Side-chain replacements in a minibinder against a Sulfolobaceae DUF3227 protein

An isoleucine on one helix stood out in the binding site, with both a loop and a helix of the starting minibinder closing around it. It belonged to the target, a DUF3227 domain-containing protein from Sulfolobaceae. All structures and outcomes here were computed, and none was tested at the bench.

Target sequence: MLSPPDFLRHIANKVLTPNTLDPKRLDEVRKLLGEAENKYNFSSYGGNPKKLVDYLLSPDFTELVFIIGIDLTKKLLEEIINDYDIEEVKNTAKKLLDEIDGYKEIENSDAILYNKNRF

Starting binder: MIKAKIEGVFERQKDGTWRIELDIDLEDENGNKQSWYAAASGLKYPRKAKTKKELRELAQVQARIFLGKVRRRLRKKGIVIGSYSLSFEIRE

Predicted structure:
Amino acid sequence: MLSPPDFLRHIANKVLTPNTLDPKRLDEVRKLLGEAENKYNFSSYGGNPKKLVDYLLSPDFTELVFIIGIDLTKKLLEEIINDYDIEEVKNTAKKLLDEIDGYKEIENSDAILYNKNRF
Amino acid sequence: MIKAKIEGVFERQKDGTWRIELDIDLEDENGNKQSWYAAASGLKYPRKAKTKKELRELAQVQARIFLGKVRRRLRKKGIVIGSYSLSFEIRE
């Protein structure tokens, strides 16, 4: 019998489907979630699921947000709140939903990025 | 692995909006160095703060989010930051 997948990846598969996200972005998300699972060690089987809080509050998660967009991010956070069994993780997702206007504002911003020469 | 030292400034503008600036110093495992500048303006989200503590909290939120956007752009350029330190100053 196969054990259930990591909670975040399982929840992400419910929200991020070929009907909601194009194949290139789905592949990008799969790669980033895999990298995050290793970096933050939040796997259900070999890690500490509580450490998902550290990922959710990191710029790594924000990078994912800008791949999938605000609407899917809200759905992902809502699914975490409904399905995740760890209160600290659920509370972090609720906090991120309260911060959604900050994400929206940065998403819509004309960010400047320059390689600068040091003299 | 690329390491980043990031110094930020979160500054209130004359029109009451906020600007975030990141000064990003990168070093790869071979000692090669790069410097990047990132900024976003017209930010209204920190204006919700009623106290200095609340302003610090909202600024931390904005900085985390902005760094995520910047990291995605750098990743698209083939620059993958493996570890970083971030400090920032608030200028009202």

Every replacement was made in the binder, and each mutant was compared with the current lead, initially the starting design.

1. Arg64Leu with Leu67Met came out behind in the prediction. On the binder's helix, Arg64 had formed a salt bridge with target Glu99 and a hydrogen bond with Tyr103, whereas leucine only packed against target Pro59 and Thr62. Met67 also lost the hold Leu67 had on that proline. Either loss could have been responsible.

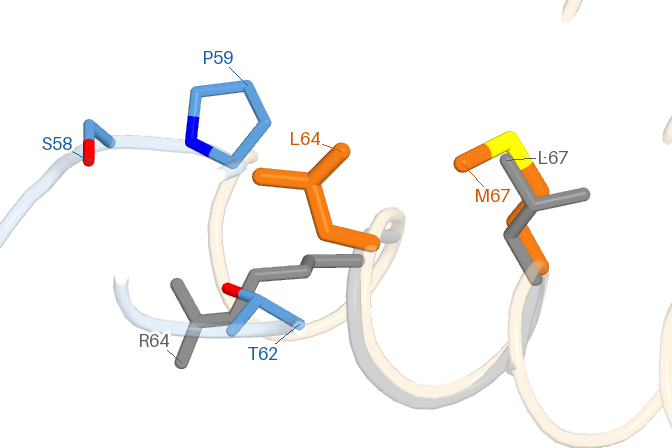
Arg64Leu and Leu67Met near target Ser58, Pro59 and Thr62, with the old binder laid onto the new pose (old side chains gray, new ones orange, target residues blue). The close-ups each come from a single predicted structure, whose polar contacts are dashed; the discussion ignores those that don't recur across predictions.

2. Gln62Ala was predicted to destabilize the complex. This helix glutamine had hydrogen-bonded to the backbone of target Gly102 and rested against Ile106. Alanine only grazed the isoleucine, suggesting that the position needed length and a polar tip.

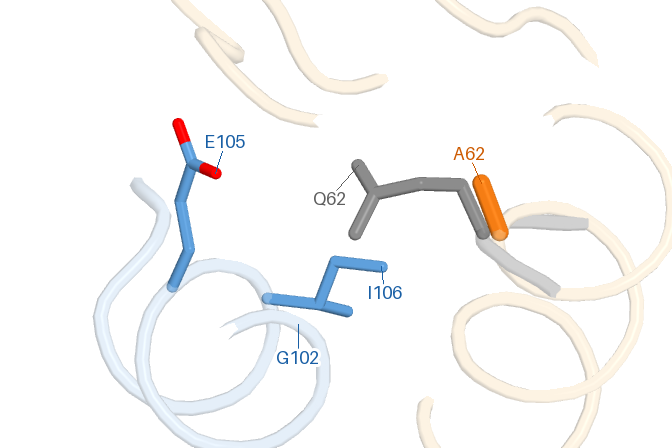
Gln62Ala beside target Gly102, Glu105 and Ile106.

3. Lys44His left the prediction essentially unchanged. Both residues bonded to target Glu105 through the binder's loop backbone, which probably explained why the side chain mattered little. The starting design remained the lead.

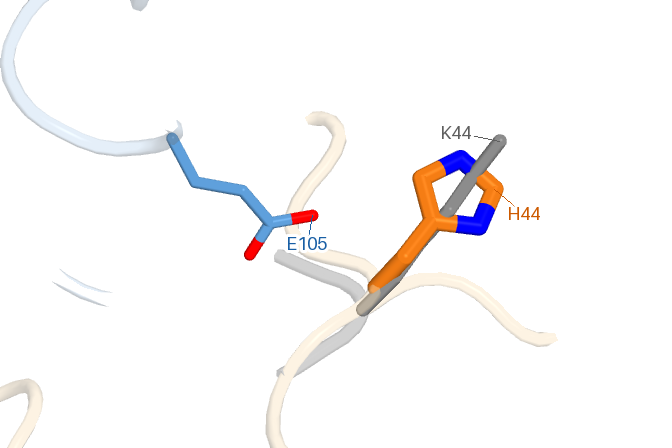
Lys44His next to target Glu105.

4. Gly42Lys and Arg72Tyr together came out level with the lead. Loop position 42 hardly reached target Glu105 either way. On the helix, Tyr72 gave up a salt bridge with target Glu28 but escaped the like charge of Arg25, and it packed against target Phe66 and Ile67. Those effects may have cancelled.

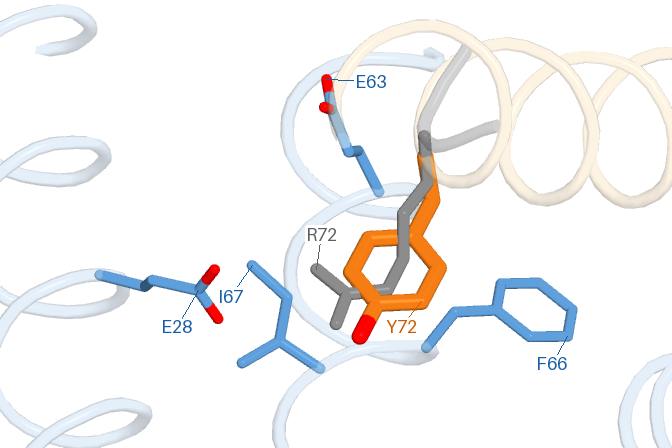
Arg72Tyr among target Glu28, Glu63, Phe66 and Ile67.

5. The mutant carrying Lys44Phe and Phe66Tyr fell behind in the prediction. Phe44 kept the backbone bond to target Glu105. The binder's Tyr66 still met target Ile106 but lost Ala111, as did binder Lys69. A hydroxyl may have fitted poorly in this nonpolar patch, though the pairing left the cause open.

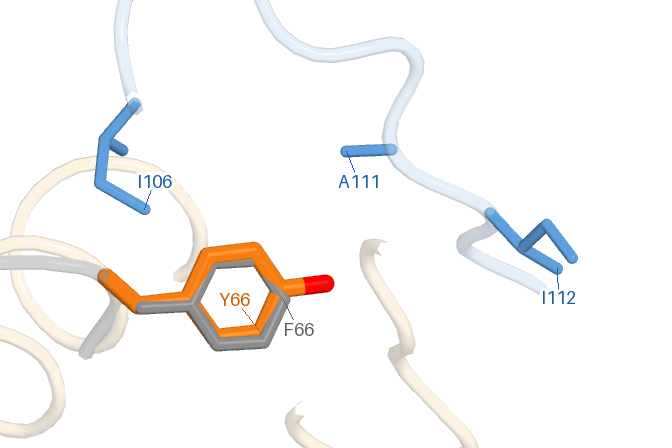
The binder's Phe66Tyr near target Ile106, Ala111 and Ile112.

6. Ala38Gln was predicted to destabilize the complex. Position 38 lay on the binder strand that paired with the target's strand. Glutamine added packing against target Ala111 and Leu113, but the backbone hydrogen bond between binder Ala39 and target Ile112 disappeared. The extra contact apparently came at the expense of strand pairing.

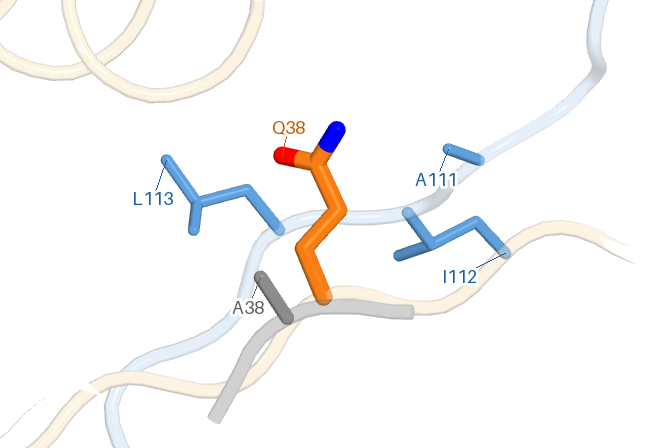
Ala38Gln facing target Ala111, Ile112 and Leu113.

7. Arg75Gly came out far behind in the prediction. From the binder's helix, the arginine had made salt bridges with target Glu35 and Glu63; with glycine, the binder could no longer be placed reliably. Losing this charge pairing was a likely cause, although glycine also tends to weaken helices.

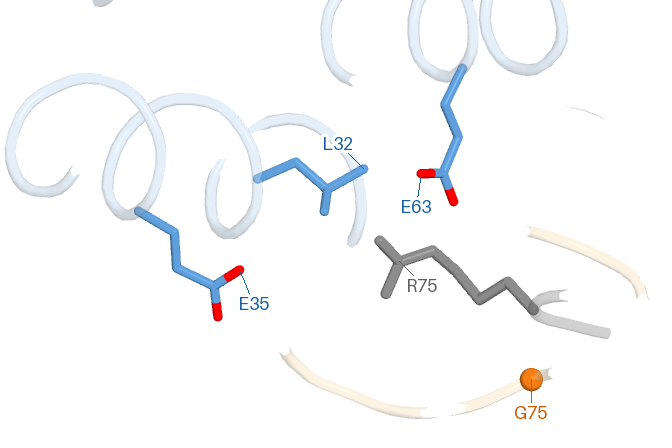
Arg75Gly near target Leu32, Glu35 and Glu63.

8. Combining Trp36Gln and Gln62Asn put the mutant behind in the prediction. The strand tryptophan had lain across target Leu113, Tyr114 and Asn115, and glutamine retained only Asn115. Asn62, like the earlier alanine, lost the bond to target Gly102 and scarcely reached Ile106. With both sites diminished, the tryptophan's share was uncertain.

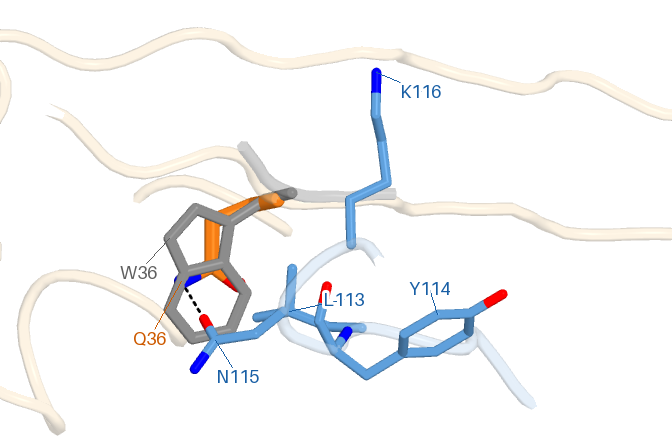
Trp36Gln alongside target Leu113, Tyr114, Asn115 and Lys116.

9. Ala39Phe made no real difference to the prediction. The strand kept its backbone bond to target Ile112, and the ring added packing on that residue. Binder Tyr45 and Lys48 meanwhile lost touch with target Asp101, perhaps offsetting the gain.

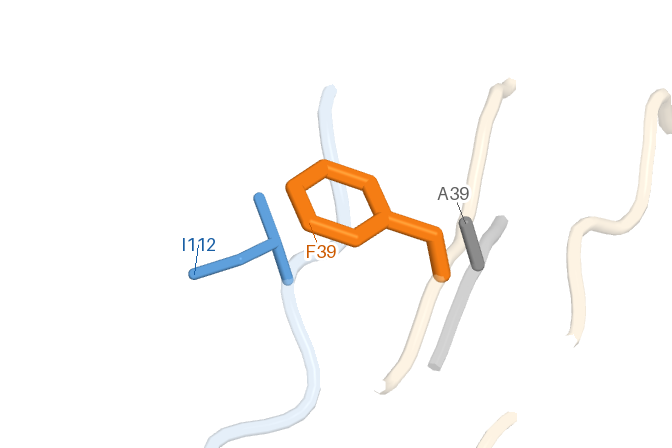
Ala39Phe beside target Ile112.

10. Asp25Glu came out even in the prediction. Neither acid made a lasting target contact from this neighbouring binder strand, so the extra methylene seemingly had little to affect.

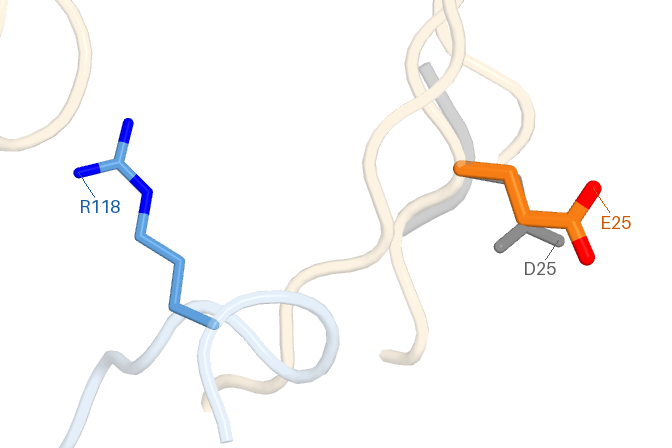
Asp25Glu and target Arg118.

11. With Tyr37Glu and Ala38Leu, predicted stability stayed about the same. Glu37 preserved the backbone bond to target Tyr114 and the contact with Lys116, but no longer packed on the tyrosine. Leu38 reached target Ala111 and Leu113 without breaking the strand pairing, unlike glutamine. Bulk alone therefore seemed not to be the problem at position 38.

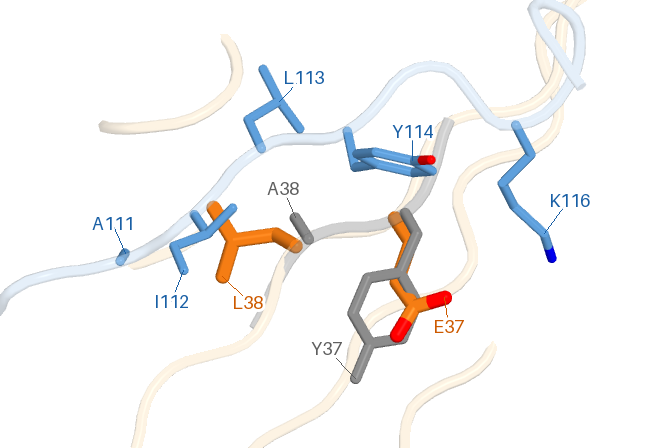
Tyr37Glu and Ala38Leu along target Ala111, Ile112, Leu113, Tyr114 and Lys116.

12. Phe66Met was neutral in the prediction. Methionine covered target Ile106 and Ala111 as the ring had, suggesting that this helix position did not need to be aromatic.

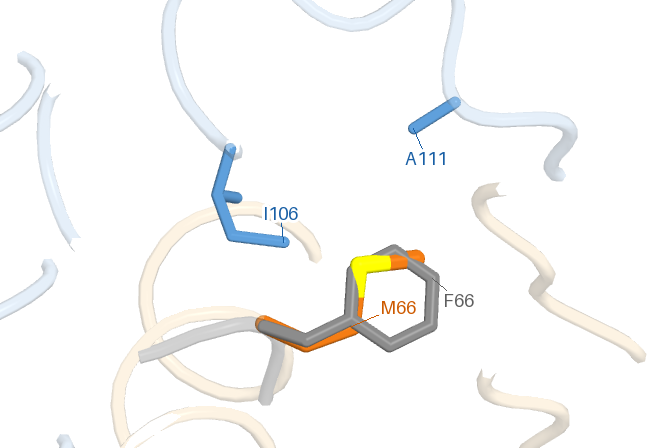
The binder's Phe66Met against target Ile106 and Ala111.

13. Ser35Asn plus Phe66Leu also finished level in the prediction. On the strand, Asn35 kept the backbone bond to target Lys116 while dropping the contact with Arg118. Leu66 only brushed target Ile106 and Ala111, so lost packing alone probably did not explain the earlier Tyr66 mutant.

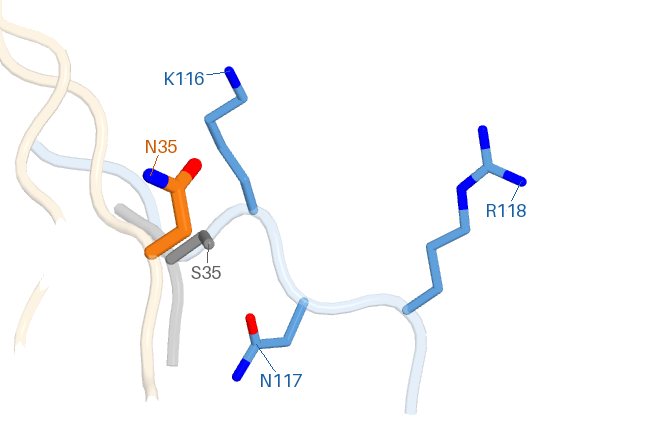
Ser35Asn near target Lys116, Asn117 and Arg118.

14. Arg73Ser left predicted stability much as it was. The helix arginine had hydrogen-bonded to the backbone of target Ala111 and packed against it and Leu113, while serine just skimmed Leu113. The contacts did not explain why this cost so little.

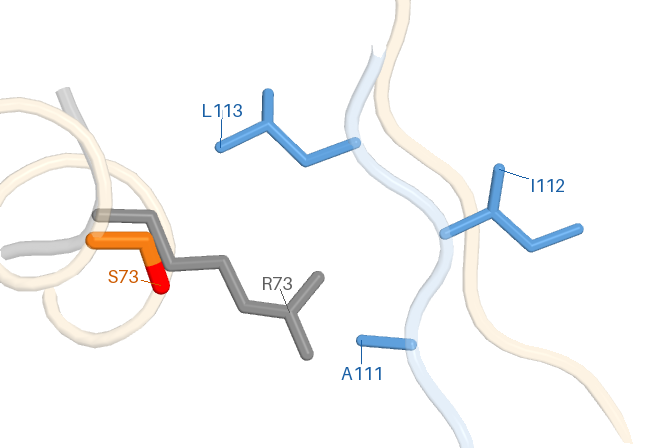
Arg73Ser near target Ala111, Ile112 and Leu113.

15. Arg71Tyr was predicted to stabilize the complex. The helix arginine had formed a salt bridge with target Asp60, but close to the positive charge of target Lys39. Tyrosine packed against Asp60 and Pro59 instead, and the backbone of binder Gly82 gained a hydrogen bond to Lys39. A neutral ring plausibly relieved the repulsion while offering a flat face to the proline. Elsewhere, binder Gln62 bonded to target Glu105. This mutant became the current lead.

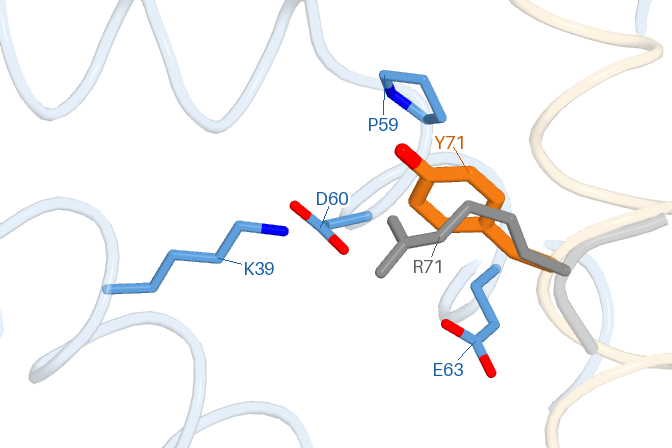
Arg71Tyr among target Lys39, Pro59, Asp60 and Glu63.

16. Pro46Leu with Arg47Gln came out ahead in the prediction. Neither new loop residue contacted the target consistently, and the salt bridge that Arg47 made to target Asp101 in the lead was lost. The contacts offered no explanation, though the loop's own conformation may have benefited. Both replacements were carried forward alongside Tyr71, and neither could be credited separately.

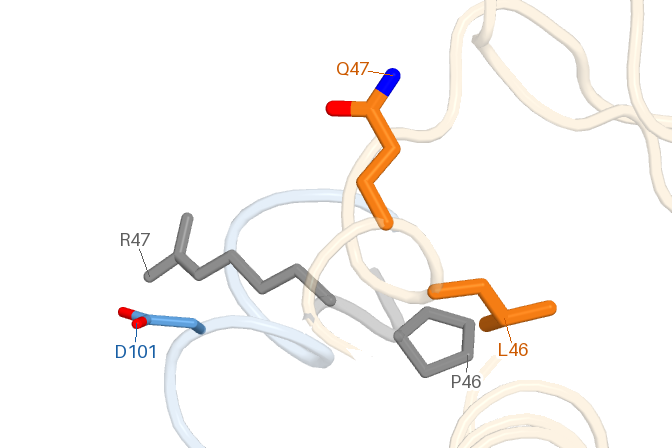
Pro46Leu and Arg47Gln near target Asp101.

17. Lys44Glu and Arg64Ala together were predicted to destabilize the complex. Glu44 retained the backbone bond to target Glu105, although it put an acid near an acid. Ala64 lost the bonds to target Glu99 and Tyr103 and most of the packing on Leu57 and Ser58. Both mutants lacking Arg64 thus fell behind, which suggested that it was useful despite the nearby target Lys95, but neither isolated it.

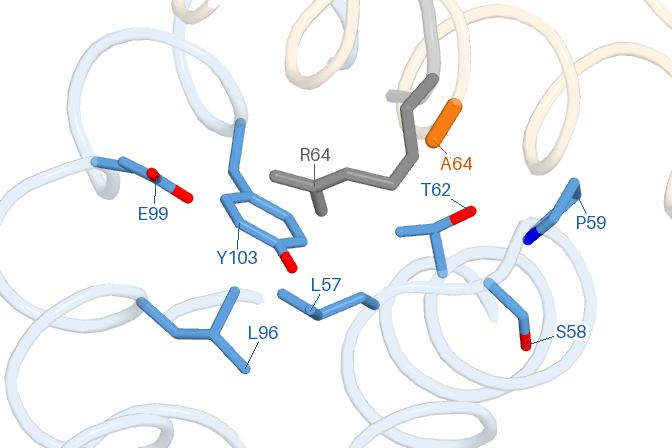
Arg64Ala near target Leu57, Ser58, Pro59, Thr62, Leu96, Glu99 and Tyr103.

18. Leu43Val came out on a par with the lead in the prediction and was not kept. The loop leucine had packed against target Glu105 and Ile106, while valine only grazed Glu105. Binder Gln62 switched its hydrogen bond from Glu105 back to target Gly102. The lost packing appeared dispensable.

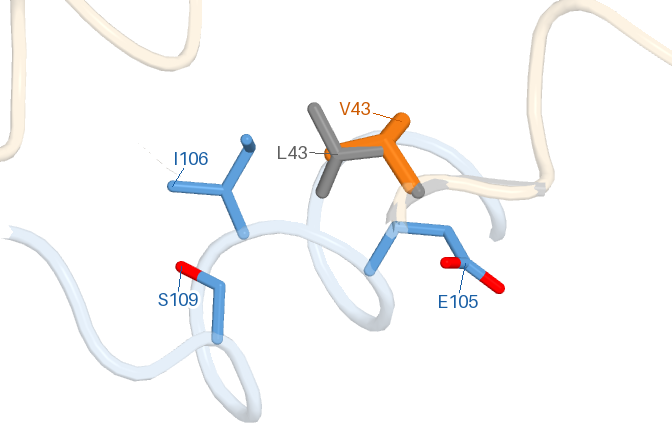
Leu43Val near target Glu105, Ile106 and Ser109.

The best design carried Pro46Leu, Arg47Gln and Arg71Tyr. It came out far ahead of the start in the prediction, with a confidently modelled interface.

Final binder: MIKAKIEGVFERQKDGTWRIELDIDLEDENGNKQSWYAAASGLKYLQKAKTKKELRELAQVQARIFLGKVYRRLRKKGIVIGSYSLSFEIRE

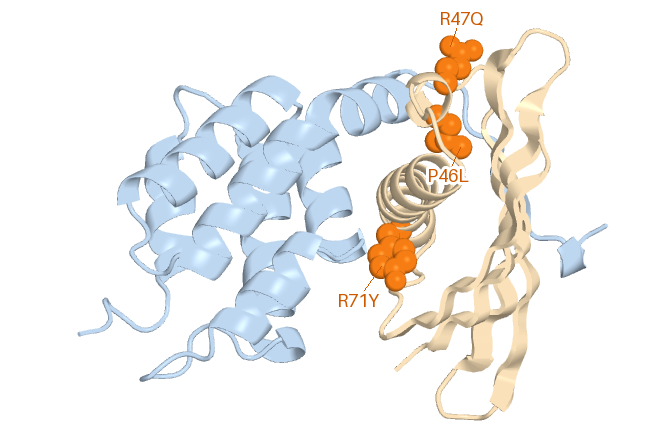
The whole final complex, with the target pale blue, the binder pale orange and the side chains that differ from the start as orange spheres.

The predictions favored a binder that paired a strand with the target and laid a helix across its helical face. Binder positions 35, 37 and 39 supplied backbone bonds to target Lys116, Tyr114 and Ile112 and tolerated other side chains, while Trp36 covered the adjoining surface. Around target Ile106, the favored residues were a long, polar Gln62 and a nonpolar side chain at binder position 66. Binder Ile65 and Lys69 also made extensive contacts there but were never varied.

Charge appeared to depend on its surroundings. The predictions favored Arg75 between target Glu35 and Glu63, probably Arg64 at target Glu99 and Tyr103, and a neutral aromatic at binder position 71, near target Pro59 and Lys39. The binder loop did better with Leu46 and Gln47 together, for unclear reasons. The changes to avoid, on these predictions, were glycine at binder position 75, shortening Gln62, stripping away Arg64's polar contacts, and adding a side chain that disturbed the strand pairing, as Gln38 seemed to do.